The target is a bacterial addiction module toxin of the HicA family, or possibly one domain of it. Its binding site is a β-sheet surface rich in arginine, together with adjoining loops and part of a helix.

Target sequence: MSRLPRGLPAKKVVRALARAGFYVRRRRGGSHMILRRDQPYAQVVVPDHRSLDTGTLDNILEGAGLTIDQFLDLL

The starting design is an 83-residue minibinder: EVFKLPENIRPSATSSSISLPFKESKEGEEIFERLRKSEKDAEEFVERVEKKYGEKKIKKKKVKELIFDYDPERGRLFIFFIQ

Here is the predicted structure of the unmutated complex.
Amino acid sequence: MSRLPRGLPAKKVVRALARAGFYVRRRRGGSHMILRRDQPYAQVVVPDHRSLDTGTLDNILEGAGLTIDQFLDLL
Amino acid sequence: EVFKLPENIRPSATSSSISLPFKESKEGEEIFERLRKSEKDAEEFVERVEKKYGEKKIKKKKVKELIFDYDPERGRLFIFFIQ
């Protein structure tokens, strides 16, 4: 059972990732944000949606190298 | 028509993304634009990457979209599998 919050808006996810060193590098496909962290290097995609599926969020955290506990601390 | 895959490289992969080095930003940008414009070329590229490098991590079930991006500062082409 995942402790990932259901239905988080992309803006909250982007803010949490910003606290972990990510920034919006560019947008692709009209509705997807490419976030980049320079050190350690990583890129992830956050769909710019009002509500993100937990599966999508899980993929984002994996790409960012964050555990669920780390992410929750950054919300 | 030929996607020239880099030799002697180690691709990086998660369950929803692959990245590959492309040294020349002009080459990386051209590949990115081509993949963005053709779903067929994009699918063929992904198949070649998986075949050449053995990347089986990707959870392809219910992939709705492929997003490509080239990072010229790091010389890396990203393939994101959006569910």
């Amino acid at each position: 059972m995942s402790r990932l919050p259901r239905g988080l808006p992309a803006k909250k996810v982007v803010r949490a990732l910003a606290r972990a060193g990510f920034y919006v590098r560019r947008r692709r496909g009209g509705s997807h944000m490419i976030l980049r962290r320079d050190q350690p290097y990583a890129q992830v995609v956050v769909p710019d949606h009002r509500s993100l599926d937990t599966g999508t969020l899980d993929n984002i955290l994996e790409g960012a190298g964050l555990t669920i506990d780390q992410f929750l601390d950054l919300l | 028509e030929v996607f020239k895959l880099p030799e002697n490289i180690r691709p990086s992969a998660t369950s929803s993304s692959i990245s590959l080095p492309f040294k020349e930003s002009k080459e990386g940008e051209e590949i990115f634009e081509r993949l963005r414009k053709s779903e067929k070329d994009a699918e063929e590229f992904v198949e070649r990457v998986e075949k050449k490098y053995g990347e089986k991590k990707i959870k392809k079930k219910k992939v709705k979209e492929l997003i490509f991006d080239y990072d010229p500062e790091r010389g890396r082409l990203f393939i994101f599998f959006i569910q």

The binder's third strand runs alongside target Arg25, Arg26 and Arg28, its fourth lies over target Tyr41 and Gln43 to Val45, and residues around the end of its first meet the target helix. All structures and outcomes here are computed rather than measured, with the effect of each change inferred from a predicted interface. Each candidate is made from, and compared with, the best design so far, called the parent.

The first candidate has aspartate in place of Phe68, which grazes target Arg28, and isoleucine in place of Asp69, which forms salt bridges with target Arg25, Arg26 and Arg28. It ranks far worse, and no reliable pose emerges. Removing a carboxylate from among three arginines is a plausible cause, and an aspartate one step along the strand would probably face the wrong way to replace it.

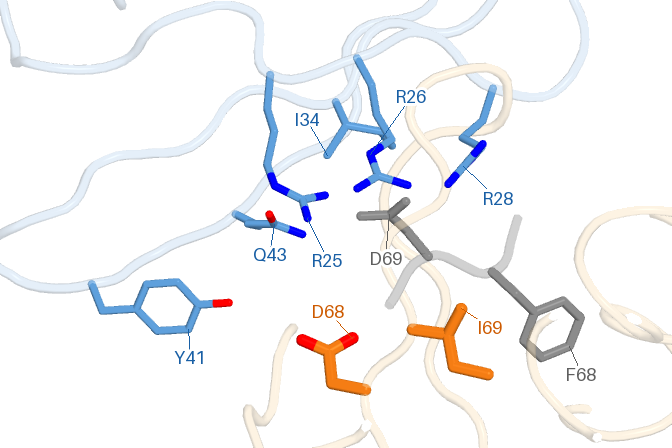
Isoleucine in place of Asp69 and aspartate in place of Phe68, laid onto the parent's pose near target Arg25, Arg26 and Arg28, with old side chains gray, new ones orange and target residues blue. Dashes in these pictures mark polar contacts in a single prediction; the text follows the consensus of the predictions, so the two can differ.

The next puts methionine in place of Ile67, which rests against target Arg28 and His32, and leucine in place of Glu73, which pairs with target Arg36. Computed binding is essentially unchanged, and the parent stays. Met67 also reaches target Ile34, while Leu73 has no lasting contact. Binder Arg74 gains a salt bridge and Asp71 loses one, so gains and losses may cancel.

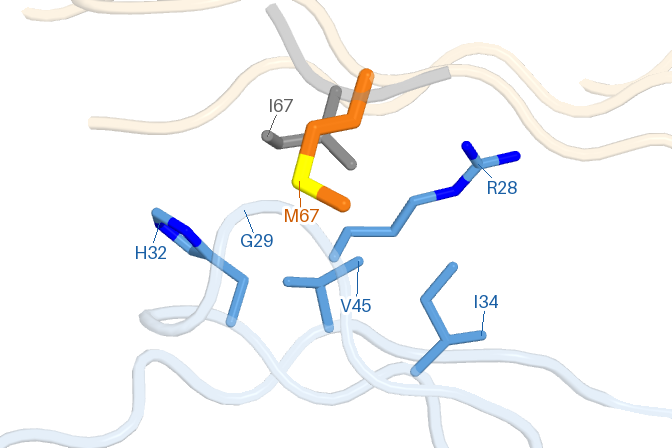
Methionine in place of Ile67, with target Arg28, His32 and Ile34.

Isoleucine in place of Arg74 comes with tryptophan in place of Phe78. Both old residues touch target Tyr41, and Phe78 also meets target Gln43. Arg74 hydrogen-bonds to the backbone of target Asp38 while lying near the like charge of target Arg36. This candidate is a far better predicted binder and becomes the parent. Ile74 retains only the tyrosine contact, whereas Trp78 keeps both of its contacts and adds a hydrogen bond to target Tyr41. An indole, which can both pack and donate a hydrogen bond, may suit this partly polar patch, although neither edit is tested alone.

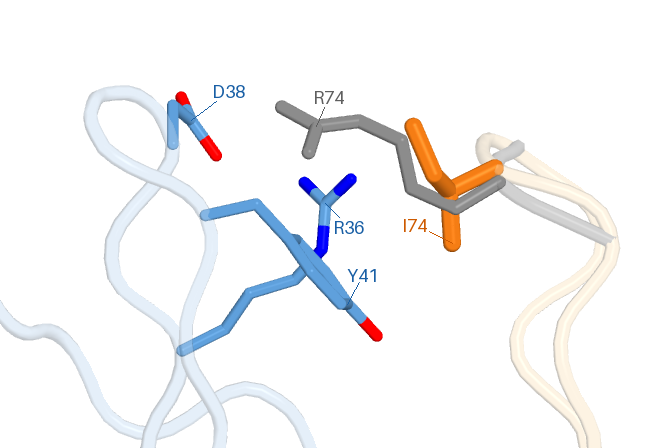
Isoleucine in place of Arg74, with target Arg36, Asp38 and Tyr41.

Another candidate has isoleucine in place of Phe32, which leans on target Arg28, and threonine in place of Phe80, which covers target Gln43, Val44 and Val45. Computed binding goes down. Ile32 only brushes the arginine and Thr80 reaches only target Val45. The smaller side chains seem to give up packing that new polar contacts from binder Glu29 and Glu65 cannot repay.

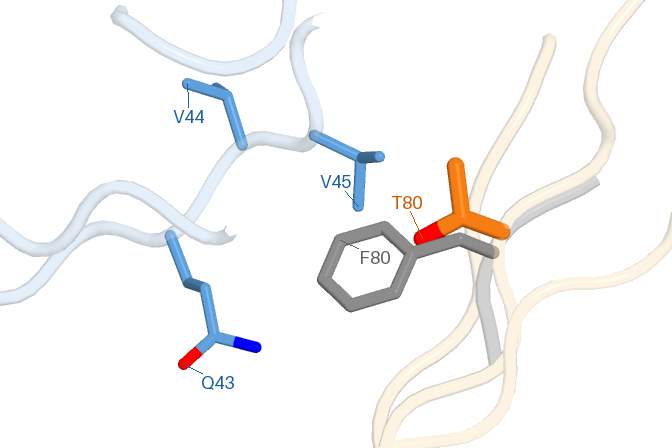
Threonine in place of Phe80, with target Gln43, Val44 and Val45.

Histidine in place of Phe68, at the fringe of target Arg28, is paired with asparagine in place of Asp71, which bridges target Arg25 and Arg36 and hydrogen-bonds to target Tyr41. The pair is computed to be highly unfavorable, leaving the binder's placement uncertain. Asparagine keeps aspartate's shape without its charge, so lost salt bridges are a likely factor, though the histidine may contribute.

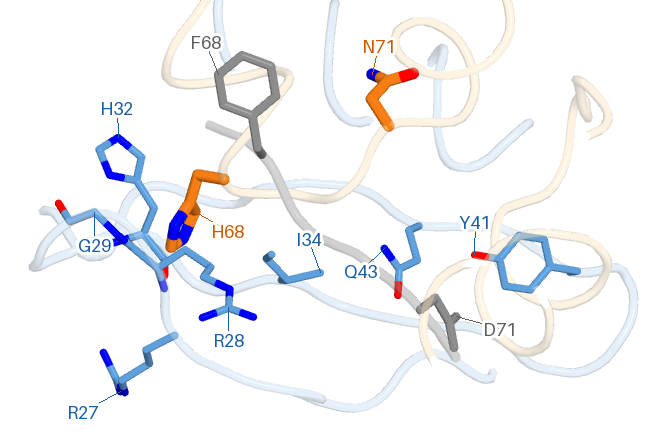
Asparagine in place of Asp71 and histidine in place of Phe68, laid onto the parent's pose near target Arg28 and Tyr41.

Next come tyrosine in place of Thr14, which touches target Glu62, and phenylalanine in place of Ile82, which sits against target His32 and Val45. The candidate ranks far worse and has no dependable pose. Either ring may be too bulky, but there are no contacts to confirm this.

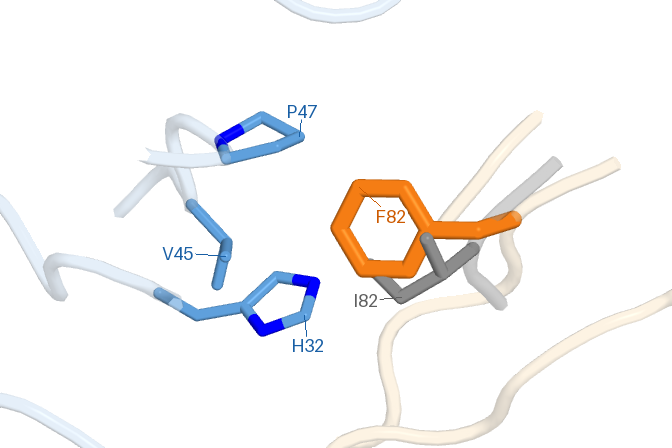
Phenylalanine in place of Ile82, with target His32, Val45 and Pro47.

Glutamine in place of Asp71 and methionine in place of Trp78 change two hydrogen-bond partners of target Tyr41. Computed binding drops sharply. Gln71 hydrogen-bonds to target Arg36 and Gln43 but forms no salt bridges, Met78 touches only target Gln43, and the backbone bond from binder Tyr70 to target Arg25 disappears. Neutral hydrogen bonds appear to be a poor exchange for charge pairing and a hold on the target tyrosine.

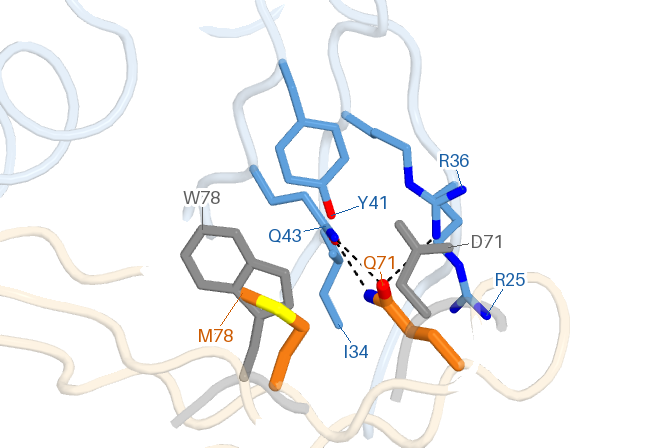
Glutamine in place of Asp71 and methionine in place of Trp78, with target Arg25, Arg36, Tyr41 and Gln43.

Tyrosine in place of Pro72, which skims target Arg25, accompanies methionine in place of Phe80, the ring over target Gln43 to Val45. The result is a much poorer predicted binder that cannot be placed with confidence. The proline may shape the turn between the third and fourth strands, and a flexible methionine may cover the sheet less well than a flat ring.

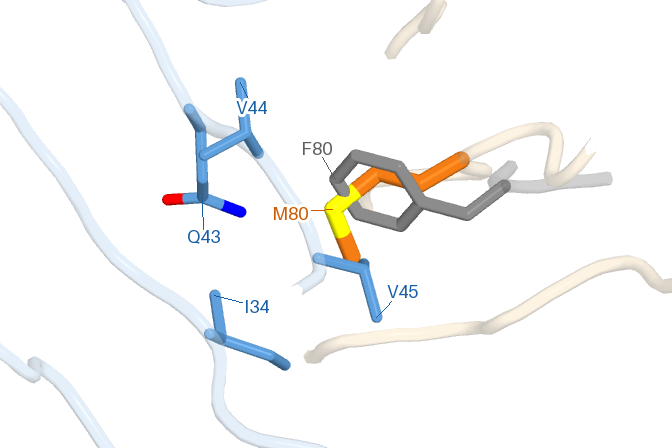
Methionine in place of Phe80, with target Ile34, Gln43, Val44 and Val45.

The following candidate has glutamate in place of Ile67, beside target Arg28, and tryptophan in place of Asp71, between target Arg25 and Arg36. It ranks far worse. In a shifted pose, Glu67 pairs with target Arg26 and Arg28, and Trp71 lies against target Arg36, Asp38 and Tyr41. However, position 71 loses its salt bridges, binder Asp69 parts from target Arg28, and binder Tyr70 loses its backbone bond. Where the negative charge sits evidently matters, since the net charge is unchanged.

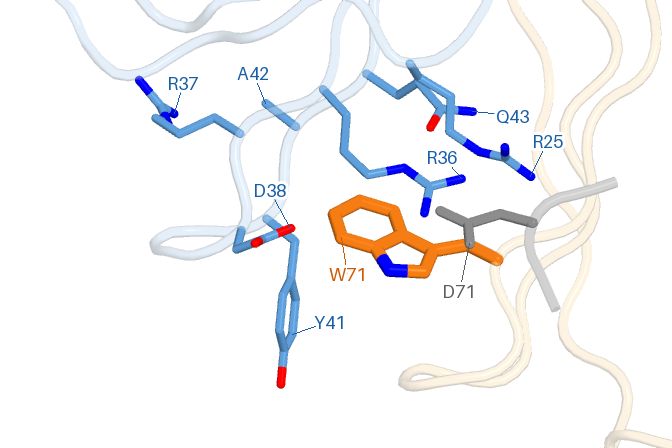
Tryptophan in place of Asp71, with target Arg25, Arg36, Asp38 and Tyr41.

Glutamine in place of Glu50, which has no stable target contact, is combined with arginine in place of Ile74, which touches target Tyr41. Computed binding goes up, and both edits are carried forward. Gln50 stays off the interface, while the restored Arg74 regains its bond to the backbone of target Asp38. Binder Arg76 now meets target Tyr41, and Trp78 extends to target Ala42. The hydrogen bond may outweigh repulsion from target Arg36, which suggests that the earlier gain owes more to Trp78 than to Ile74.

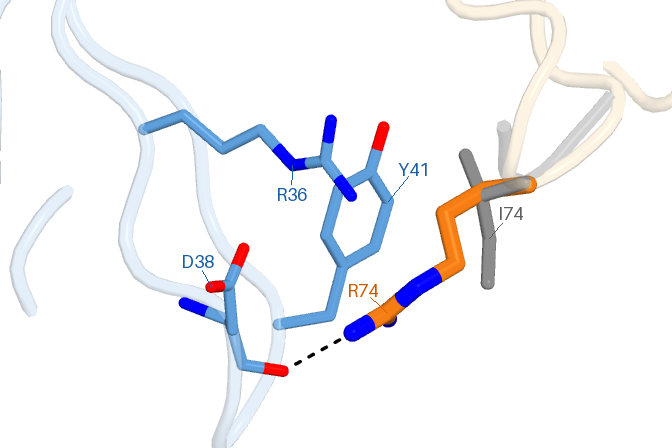
Arginine in place of Ile74, with target Arg36, Asp38 and Tyr41.

Glycine in place of Ser15, which has both a backbone and a side-chain hydrogen bond to target Glu62, comes with tyrosine in place of Arg76, next to target Tyr41. The combination is computed to be strongly unfavorable. Tyr76 preserves the packing, but Gly15 keeps only the backbone bond. The missing hydroxyl and a more flexible loop could loosen the hold on the target helix.

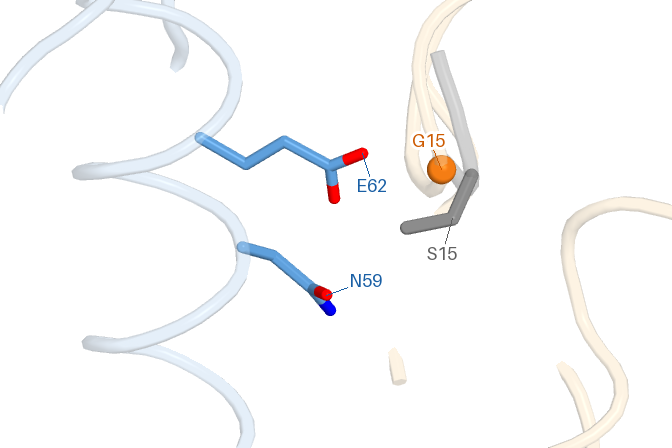
Glycine in place of Ser15, with target Asn59 and Glu62.

Another candidate sets lysine in place of Thr14, against target Glu62, and leucine in place of Ile82, against target His32 and Val45. It is a far poorer predicted binder. Leu82 keeps the same partners, Lys14 scarcely reaches the glutamate despite its opposite charge, and binder Gln83 loses a hydrogen bond to target Asn59. Both edits remove β-branched residues, which favor strands, so local shape may be at issue.

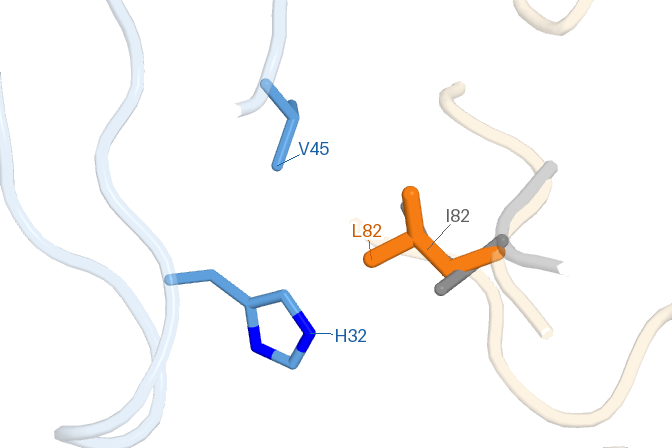
Leucine in place of Ile82, with target His32 and Val45.

Alanine in place of Ile67, which contacts target Arg28 and His32, is paired with asparagine in place of Asp69, the partner of target Arg25, Arg26 and Arg28. Computed binding falls steeply. The binder adopts a different pose, with Ala67 on target Pro40 and Asn69 against target Ala18 to Gly21. The charge at position 69, perhaps helped by packing at 67, seems to fix where the binder docks.

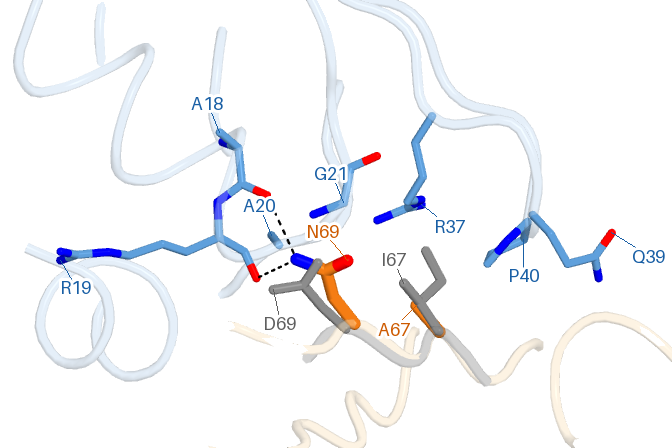
Asparagine in place of Asp69 and alanine in place of Ile67, with the parent laid onto the candidate's pose near target Ala18, Arg19 and Pro40.

Lysine in place of Glu65, which lightly touches target Gly29 and His32, comes with tyrosine in place of Arg76, the neighbor of target Tyr41. This candidate ranks better and becomes the parent. Lys65 hydrogen-bonds to the backbone of target Gly29, Tyr76 stays against the target tyrosine, and binder Glu73 gains a salt bridge to target Arg25. Either the new bonds or the aromatic contact could account for the gain. Since Tyr76 is tolerated here, Gly15 is the likelier cause of their earlier joint loss.

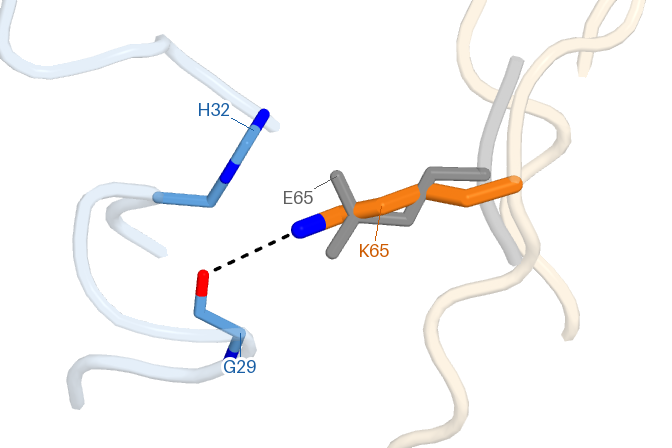
Lysine in place of Glu65, with target Gly29 and His32.

Glutamate in place of Asp69 and leucine in place of Asp71 alter two acids that together engage target Arg25, Arg26, Arg28 and Arg36. The edits are computed to be very unfavorable, and no credible pose is found. Leucine cannot pair with arginine, and the longer glutamate may misplace its charge, but the two effects cannot be separated.

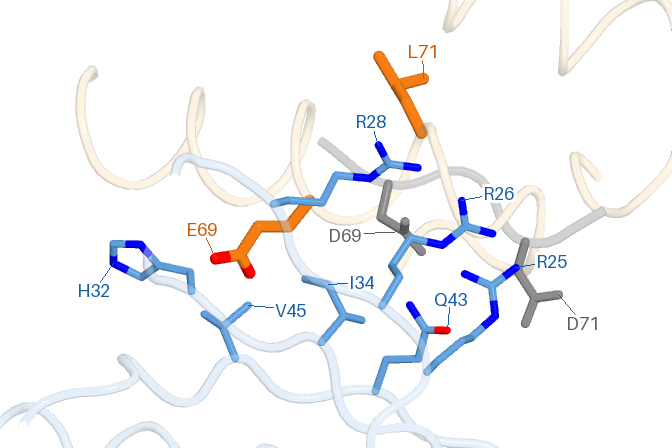
Glutamate in place of Asp69 and leucine in place of Asp71, laid onto the parent's pose near target Arg25, Arg26 and Arg28.

Arginine in place of Thr14, beside target Glu62, joins methionine in place of Trp78, which spans target Tyr41, Ala42 and Gln43. The candidate ranks far worse, with its pose unresolved. This echoes the earlier losses with Lys14 and Met78, and may reflect a preference for a compact residue at 14 and a ring at 78.

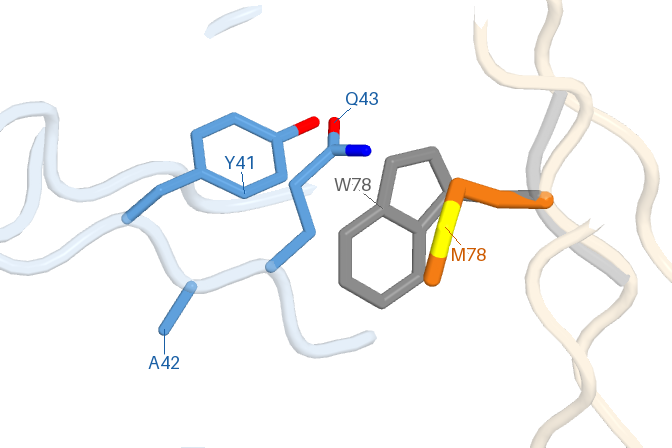
Methionine in place of Trp78, with target Tyr41, Ala42 and Gln43.

Isoleucine in place of Thr14 and alanine in place of Ser16 change residues that touch target Glu62 and Asn59, respectively. Computed binding goes down by a wide margin. The pose shifts, Ile14 moves onto target Asn59 and Ile60, Ala16 loses steady contact, and binder Ser15 gives up both bonds to target Glu62. The small hydroxyl-bearing residues probably work together to align this segment with the helix.

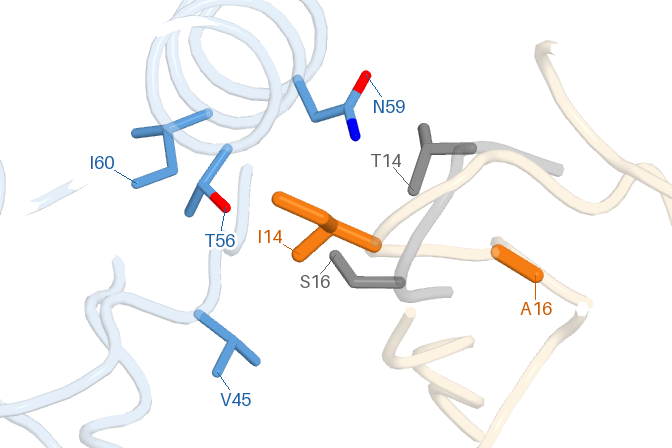
Isoleucine in place of Thr14 and alanine in place of Ser16, with the parent laid onto the candidate's pose near target Asn59 and Ile60.

Isoleucine in place of Val2 and glutamate in place of Ser12 involve positions without persistent target contacts. The candidate ranks about level with the parent, which is retained. Neither new side chain engages the target, which probably explains the lack of effect.

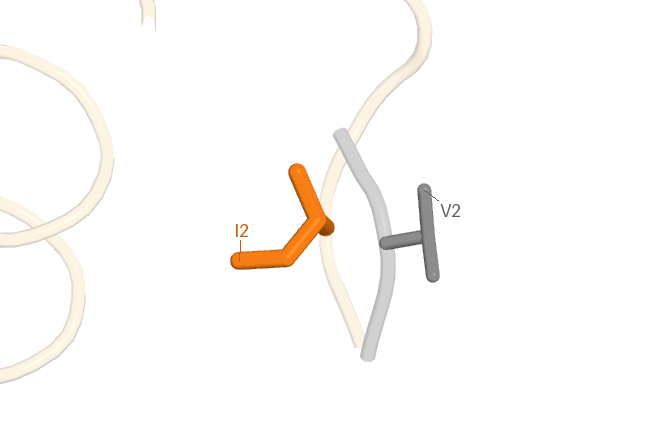
Isoleucine in place of Val2, with no target residue close enough to draw.

The best design overall has glutamine in place of Glu50, lysine in place of Glu65, tyrosine in place of Arg76 and tryptophan in place of Phe78. It ranks far better than the start, and its interface is predicted with confidence.

Final sequence: EVFKLPENIRPSATSSSISLPFKESKEGEEIFERLRKSEKDAEEFVERVQKKYGEKKIKKKKVKKLIFDYDPERGYLWIFFIQ

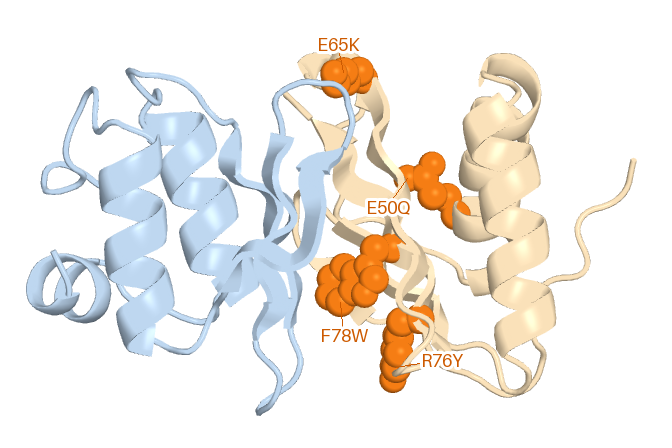
The final complex, with the target pale blue, the binder pale orange and side chains that differ from the start as orange spheres.

Against this target, the predictions favor a binder strand that hydrogen-bonds through its backbone at positions 68 and 70 and presents two short acids, Asp69 and Asp71, to target Arg25, Arg26, Arg28 and Arg36. Beside it they favor broad aromatic side chains, with Tyr76 and Trp78 around target Tyr41 and Phe80 across target Ile34 and Gln43 to Val45. Binder Phe32, Ile67 and Ile82 supply flanking nonpolar contacts, while the long, basic Lys65 and Arg74 reach the backbone of target loops. At target Asn59 and Glu62, the preference is for small polar residues, as in binder Thr14, Ser15 and Ser16.

Because the edits come in pairs, these assignments to single positions remain inferences. Taken together, the predictions argue against neutralizing or relocating either aspartate, removing the rings at 78 and 80, enlarging position 14, or stripping the hydroxyls that face the target helix.